Q: Which surface of the Imm21 family immunity protein from Parabacteroides does this minibinder cover?

The target, possibly a single domain: MELEWLQTDGSPIVIIPQKYVYIWDGIENDYQYAYDASFDKYISKIEVKNHNVLVLGDESMMTTLYRFGIYNCIVRWRFAPSKKDIENTLLTLNINDIPIIEELNIQMPPDELLMFDSLEKFSNDLQHLEIHNNVLIHKIITRKYCSKNKEMSLIIHQLSE

The starting binder: MKLRKRTIVFESFEDLLAFVREFLKERRKRRKKKFSPPSSSLFKLRLYESGKFFYLNIVEREE

Co-folded model of the target and the binder:
Amino acid sequence: MELEWLQTDGSPIVIIPQKYVYIWDGIENDYQYAYDASFDKYISKIEVKNHNVLVLGDESMMTTLYRFGIYNCIVRWRFAPSKKDIENTLLTLNINDIPIIEELNIQMPPDELLMFDSLEKFSNDLQHLEIHNNVLIHKIITRKYCSKNKEMSLIIHQLSE
Amino acid sequence: MKLRKRTIVFESFEDLLAFVREFLKERRKRRKKKFSPPSSSLFKLRLYESGKFFYLNIVEREE
Repeated sequence: MELEWLQTDGSPIVIIPQKYVYIWDGIENDYQYAYDASFDKYISKIEVKNHNVLVLGDESMMTTLYRFGIYNCIVRWRFAPSKKDIENTLLTLNINDIPIIEELNIQMPPDELLMFDSLEKFSNDLQHLEIHNNVLIHKIITRKYCSKNKEMSLIIHQLSE
Repeated sequence: MKLRKRTIVFESFEDLLAFVREFLKERRKRRKKKFSPPSSSLFKLRLYESGKFFYLNIVEREE
């Protein structure tokens, strides 16, 4: 299994529905709000022009998408020996066994959710990830995975109705 | 791990943006293709305006 991973140079990743992704002006206006929201929580919300924007925080991490059963999840790499080890481990995890460390109440519409570098204004040529979402999201559950040998740790954001 | 913090002052927002774009271009040129530990930011940037000036705070990891 090969997953597509998104990396920034240290800036937070934002998640914005495609329907209003155009509101995000990157470094020229909005980046600083993402920066300020990126401390002390792994995921947070901000409001830009009356629209919800999700911010991935508490350090920059390489980020991918993975589906655990019916759950669309965002998987963030804290540390691991390799990308392949993470991908193999994801095949074996039961999401319900992974401890919850944060919960966020949020309204995200049924829409493609675009994940990209907060420094940028979105364009189709920009490196990004897409979450194919057809439900109203009401909650995001954040879990922290630590392997028994302590060589791997992941942050997992579970999107929930 | 050591963090380096600095502040750069600009008289115009356009000069600040030009600096940041060049700063990012240089960092992206140095980004290695091999997989590296991703839990630490290479840098964090904070931008703000005060008075007639524009400030750029840069926090980056020293190697």

A: The site is mostly loops, including target residues Q7 to S11, I27, E28, D58 to M62 and L119. A helix adds Y31, Q32 and Y35, and a strand adds W77 and R78, so acidic groups mix with greasy and aromatic ones. The starting binder, our first running best, has no reliable placement there. All structures and binding changes here are computed predictions, not measurements.

Q: Does the binder bind the target better with L17V+F35T?

A: No, predicted binding is about the same. V17, in the binder's helix, rests against target I27, while T35, in its loop, finds no lasting partner. That hydrophobic contact brings no clear gain, and neither swap is kept.

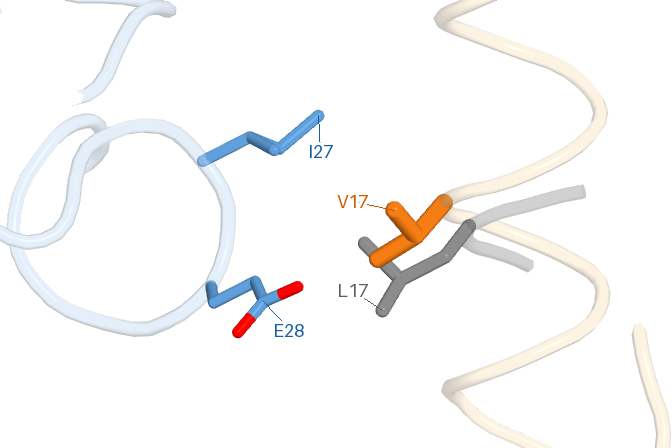
Binder swap L17V near target I27 and E28, with the old side chain gray, the new one orange and target residues blue. Here and below, any dashes link polar atoms that lie close in one sampled model; only those that persist from model to model count as bonds in the text.

Q: Would the V20M+R28N mutant outcompete the running best?

A: No, it is predicted to lose. These helix swaps lengthen a hydrophobic side chain and remove a positive charge. Losing arginine may be costly against an acidic site, but neither design docks reliably enough to tell.

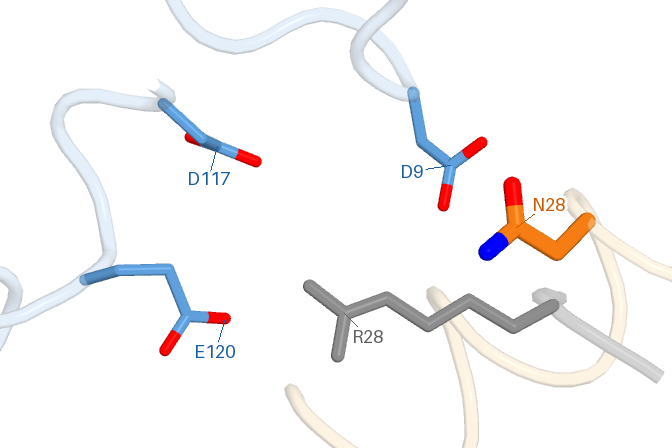
R28N with target D9, D117 and E120.

Q: Would you expect R21Y+L47K to help the binder engage?

A: No, it should hinder engagement. The helix loses an arginine, and the second strand trades a greasy leucine for a charge. The placement stays uncertain, so contacts offer no explanation.

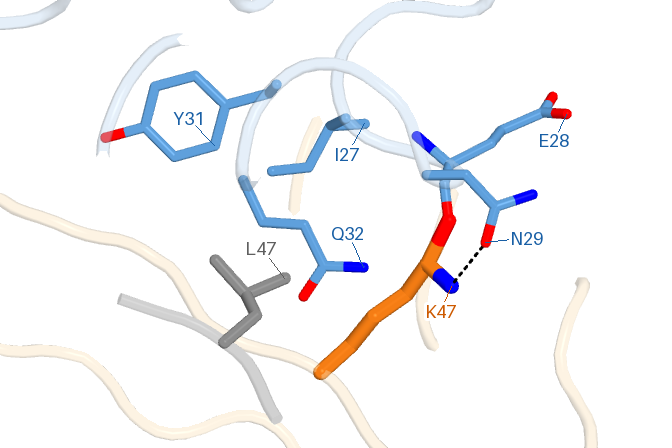
L47K with target I27, E28, Y31 and Q32.

Q: Should S39D+F43A be avoided?

A: Not necessarily; it is predicted to be neutral. Adding an acid to the loop and trimming a ring from the second strand leave the binder without a settled position. The starting design stays.

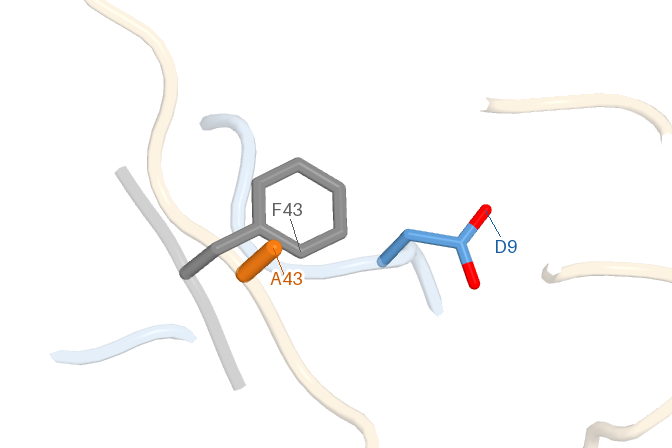
F43A with target D9.

Q: If L45W+L47E were the only difference from the running best, would binding remain the same?

A: No, it is expected to decrease. Two leucines on the second strand give way to a bulky ring and an acid. The target's own acids might repel the glutamate, though there is no dependable model of the contact.

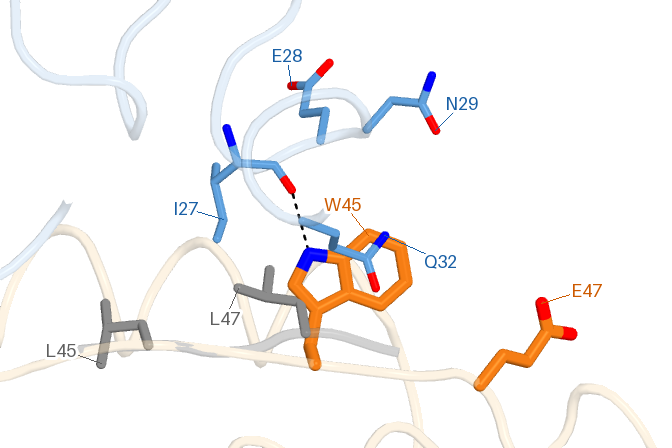
L45W+L47E with target I27, E28, N29 and Q32, the old binder overlaid on the new pose.

Q: Would F35Y+F43N hurt how the binder sticks?

A: Yes, it is predicted to hurt. A loop phenylalanine gains a hydroxyl, and a strand phenylalanine becomes a small amide. Both become more polar, but the docking is too uncertain to show why that fares badly.

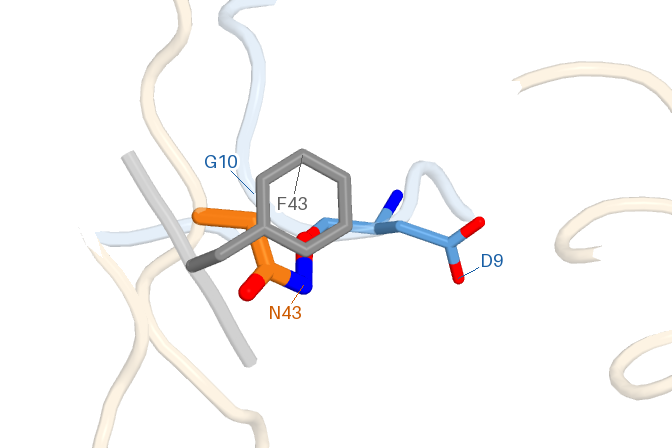
F43N with target D9 and G10.

Q: Does the binder bind better with R31M+L45N?

A: No, predicted binding is worse. The helix gives up a positive charge and the second strand a hydrophobic side chain. With no credible placement before or after, the cause remains open.

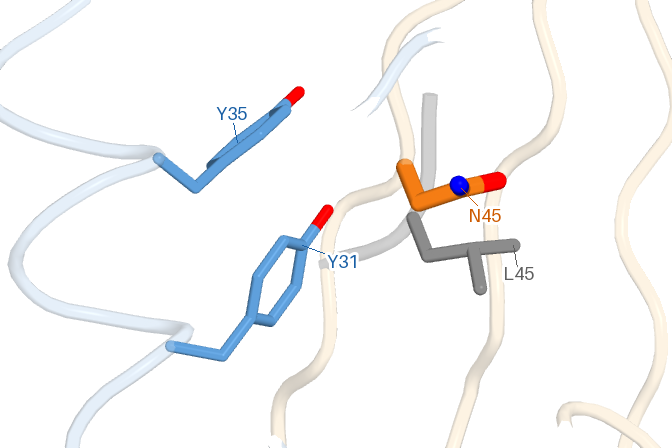
L45N with target Y31 and Y35.

Q: Would F13H+L17V outcompete the running best?

A: Yes, it is predicted to, and it becomes the running best. The binder now settles on the target. In its helix, H13 hydrogen-bonds to the backbone of target E28, and V17 lies against that same residue. Histidine offers ring nitrogens that phenylalanine lacks, which may anchor the helix, though neither swap is tested alone.

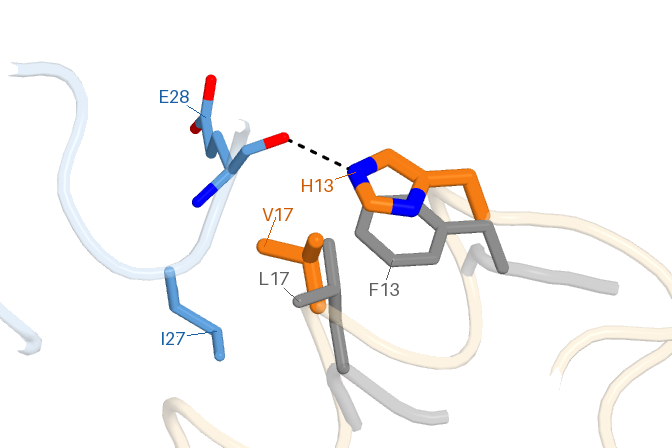
F13H+L17V with target I27 and E28.

Q: Would you expect R21K+L45W to help engagement?

A: No, it should hinder it. In the running best, binder R21 forms a salt bridge with target E28. Binder L45 makes a backbone hydrogen bond to target Y31 and nestles against Y31 and L119. The mutant loses its defined placement. Lysine keeps the charge but not arginine's broad hydrogen-bonding tip, and tryptophan may fit leucine's space poorly.

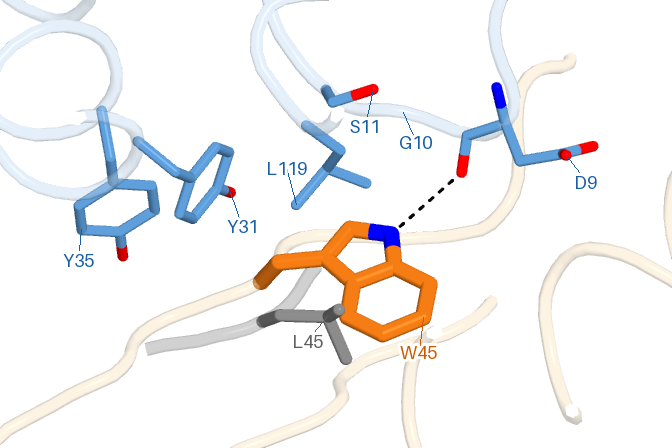
L45W with target D9, Y31, Y35 and L119, among others.

Q: Should F35E+S40N+L45S be avoided?

A: Yes, predicted binding drops, and the docking becomes uncertain. Binder loop residues F35 and S40 only graze target K83 and S60, respectively. L45 is more involved, so replacing its packing against target Y31 and L119 with a small polar serine is the likeliest cause.

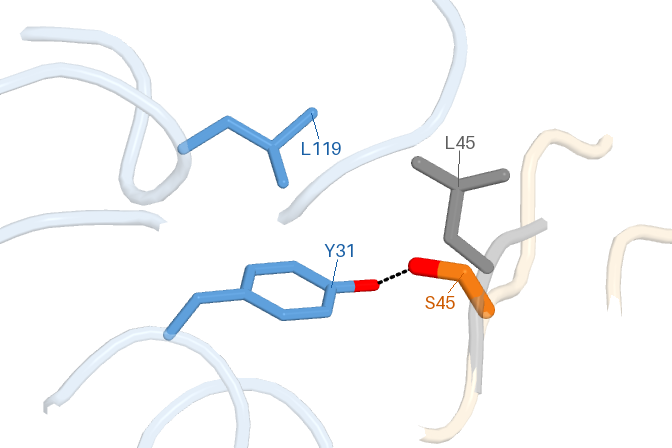
L45S with target Y31 and L119.

Q: With R27F+L42S as the only difference, would binding remain the same?

A: No, it is predicted to increase, and both swaps are kept. Binder R27 has no consistent partner, whereas F27 leans from the helix onto target D9. On the second strand, L42 packs against D9 and shares a backbone hydrogen bond with it, but S42 only brushes it. Packing also disappears between binder R28 and target E120, and between binder L45 and target L119. Perhaps the new ring outweighs these losses.

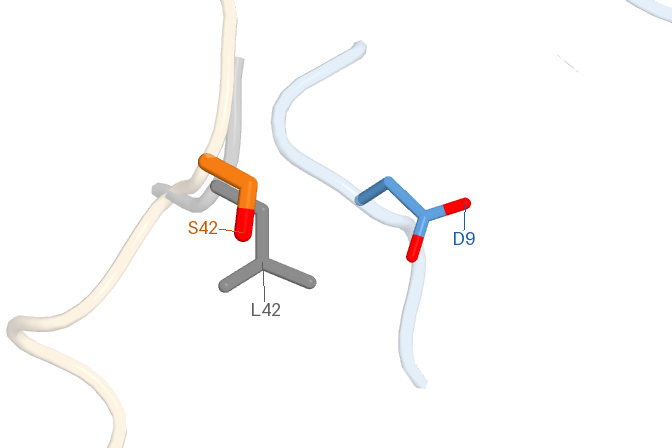
L42S with target D9.

Q: Would L45Q+L47V hurt how the binder sticks?

A: Yes, it is predicted to hurt badly, and no reliable pose survives. Binder L45 lies against target Y31, and L47 against I27 and Y31, with backbone hydrogen bonds to Y31 and Q32, respectively. Glutamine is polar and valine is shorter, so together they probably cover this hydrophobic patch poorly.

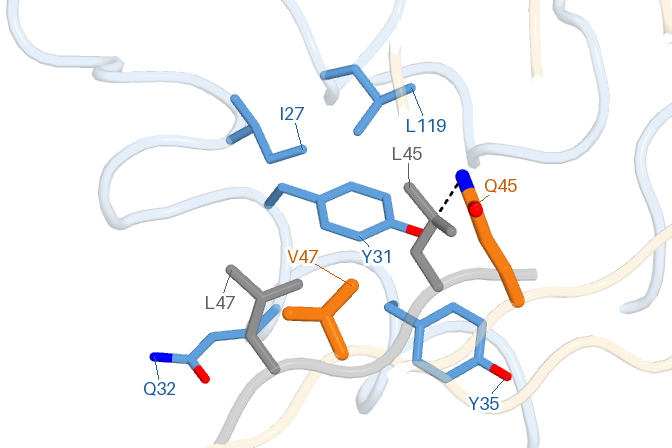
L45Q+L47V with target I27, Y31, Q32, Y35 and L119.

Q: Does the binder bind better with S39N+F43A?

A: Yes, predicted binding improves, and this becomes the running best. Binder S39 has no stable contact, while N39 grazes target E59 and S60. A43 keeps the backbone hydrogen bond to target D9 but gives up the ring's packing on D9 and L119.

Binder L24 and R28 now press on target D9, and binder P37 on target W77. Binder V17, L24 and R28 lose contacts with target E28, L119 and D117, respectively. The smaller side chain may let the binder reseat, although F43A was part of a neutral pair earlier, so context seems to matter.

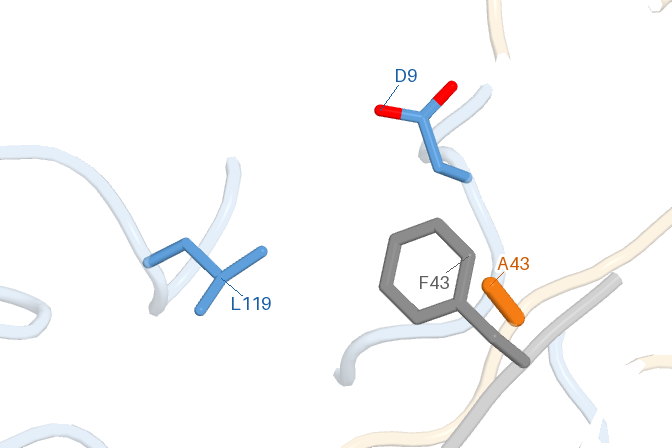
F43A with target D9 and L119.

Q: Would F35T+L45P outcompete the running best?

A: No, it is predicted to lose by a wide margin, with no settled placement. Binder F35 at this stage touches target W5, M62, W77 and K83, a spread that threonine could hardly cover. Binder L45 packs against target L119 and makes its backbone hydrogen bond to Y31. Proline lacks a backbone NH and tends to distort strands, so either swap could contribute.

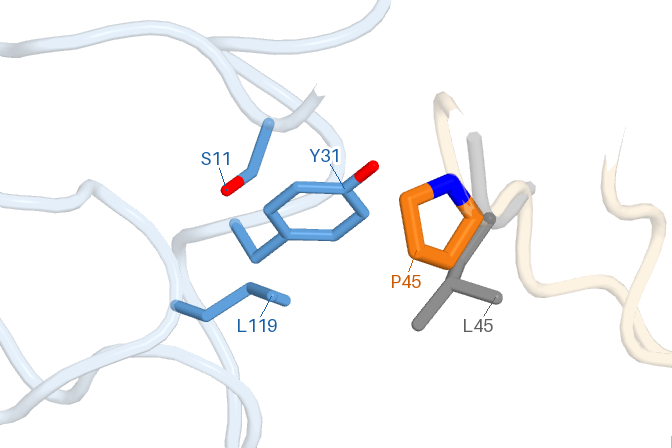
L45P with target S11, Y31 and L119.

Q: Would you expect K32A+F53L to help engagement?

A: Yes, it should help, and both swaps carry forward. Neither position, in the helix or the third strand, holds a target contact before or after, so any effect is presumably indirect. Binder H13 gains a hydrogen bond to the backbone of target I27, and binder R21 moves its salt bridge from target E28 to E120. Binder P38 takes over from F35 against target M62, while binder P37 leaves target W77.

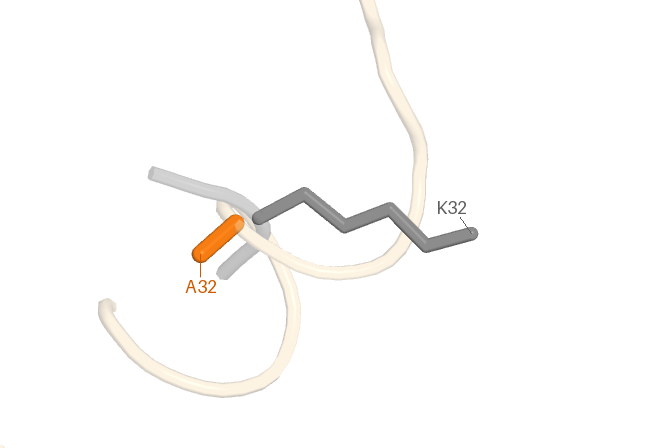
K32A, with no target residue close enough to draw.

Q: Should L3E+F35S+E49K be avoided?

A: No, it boosts predicted binding and becomes the running best. These positions, in the first strand, loop and second strand, have no lasting target contact in either design; even F35 has disengaged by now. A salt bridge appears between binder R61 and target E59, but the contacts don't reveal which swap encourages it.

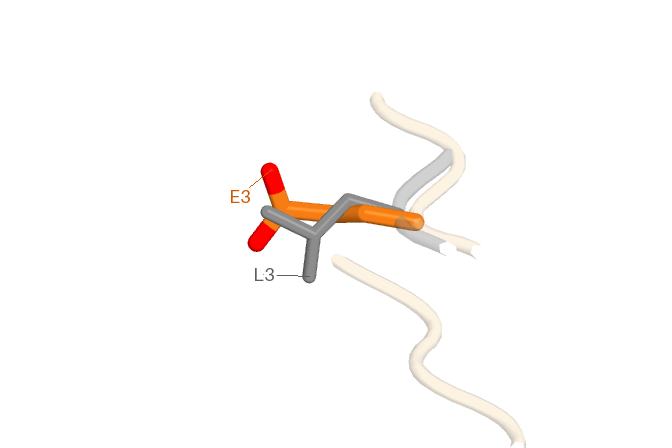
L3E, with no target residue close enough to draw.

Q: With R21N+N39L as the only difference, would binding remain the same?

A: No, it is predicted to decrease. In the running best, binder R21 again pairs with target E28, and binder N39 hydrogen-bonds to the backbone of target M62 and W77. Neither replacement holds a contact, plausibly because asparagine lacks arginine's reach and charge, and leucine's side chain cannot hydrogen-bond. Binder L47 also loses its backbone hydrogen bond to target Q32.

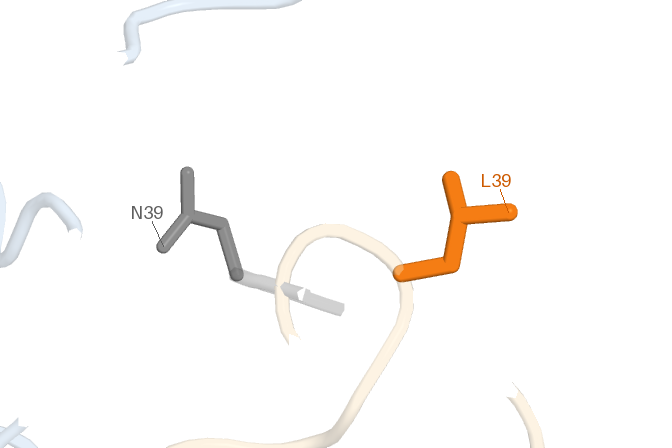
N39L, with the old binder overlaid on the new pose and no target residue close enough to draw.

Q: Which design is best overall?

A: The one combining F13H+L17V, R27F+L42S, S39N+F43A, K32A+F53L and L3E+F35S+E49K. Its predicted binding is far better than the start's, and its interface is modelled with confidence.

Its sequence: MKERKRTIVFESHEDLVAFVREFLKEFRKRRAKKSSPPNSSSAKLRLYKSGKLFYLNIVEREE

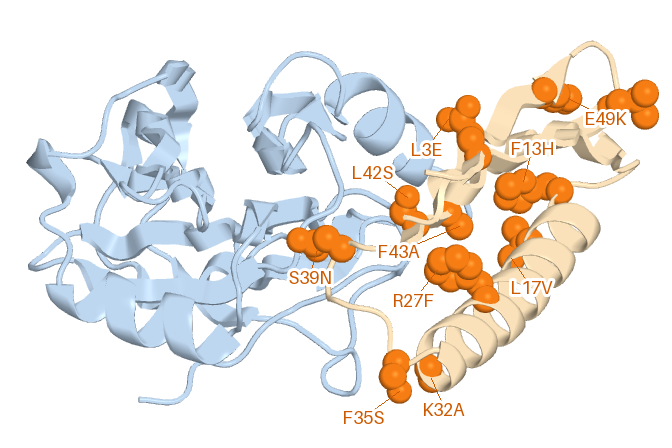
The final complex, with the target pale blue, the binder pale orange and side chains that differ from the start as orange spheres.

Q: What does this target want from a binder?

A: The predictions favor hydrophobic cover for target I27, Y31 and L119, supplied by binder V17, V20, L45 and L47. The second strand adds backbone hydrogen bonds, from a small A43 to target D9 and from L45 and L47 to target Y31 and Q32, while binder R46 rests on target Y35.

They also favor positive charges facing the acids: binder R21 at target E28, R28 and R31 at target D9, and K44 and R61 at target E59. Binder L24 and F27 pack around D9 too. Polar side chains suit the target's accessible backbone, with binder H13 reaching I27 and E28, and binder N39 reaching M62 and W77, whose surface binder P38 covers.

The predictions argue against replacing binder L45, L47 or R21, or putting leucine at 39. Every mutant that does so fares worse, although each carries more than one swap, so the blame on any single position remains an inference.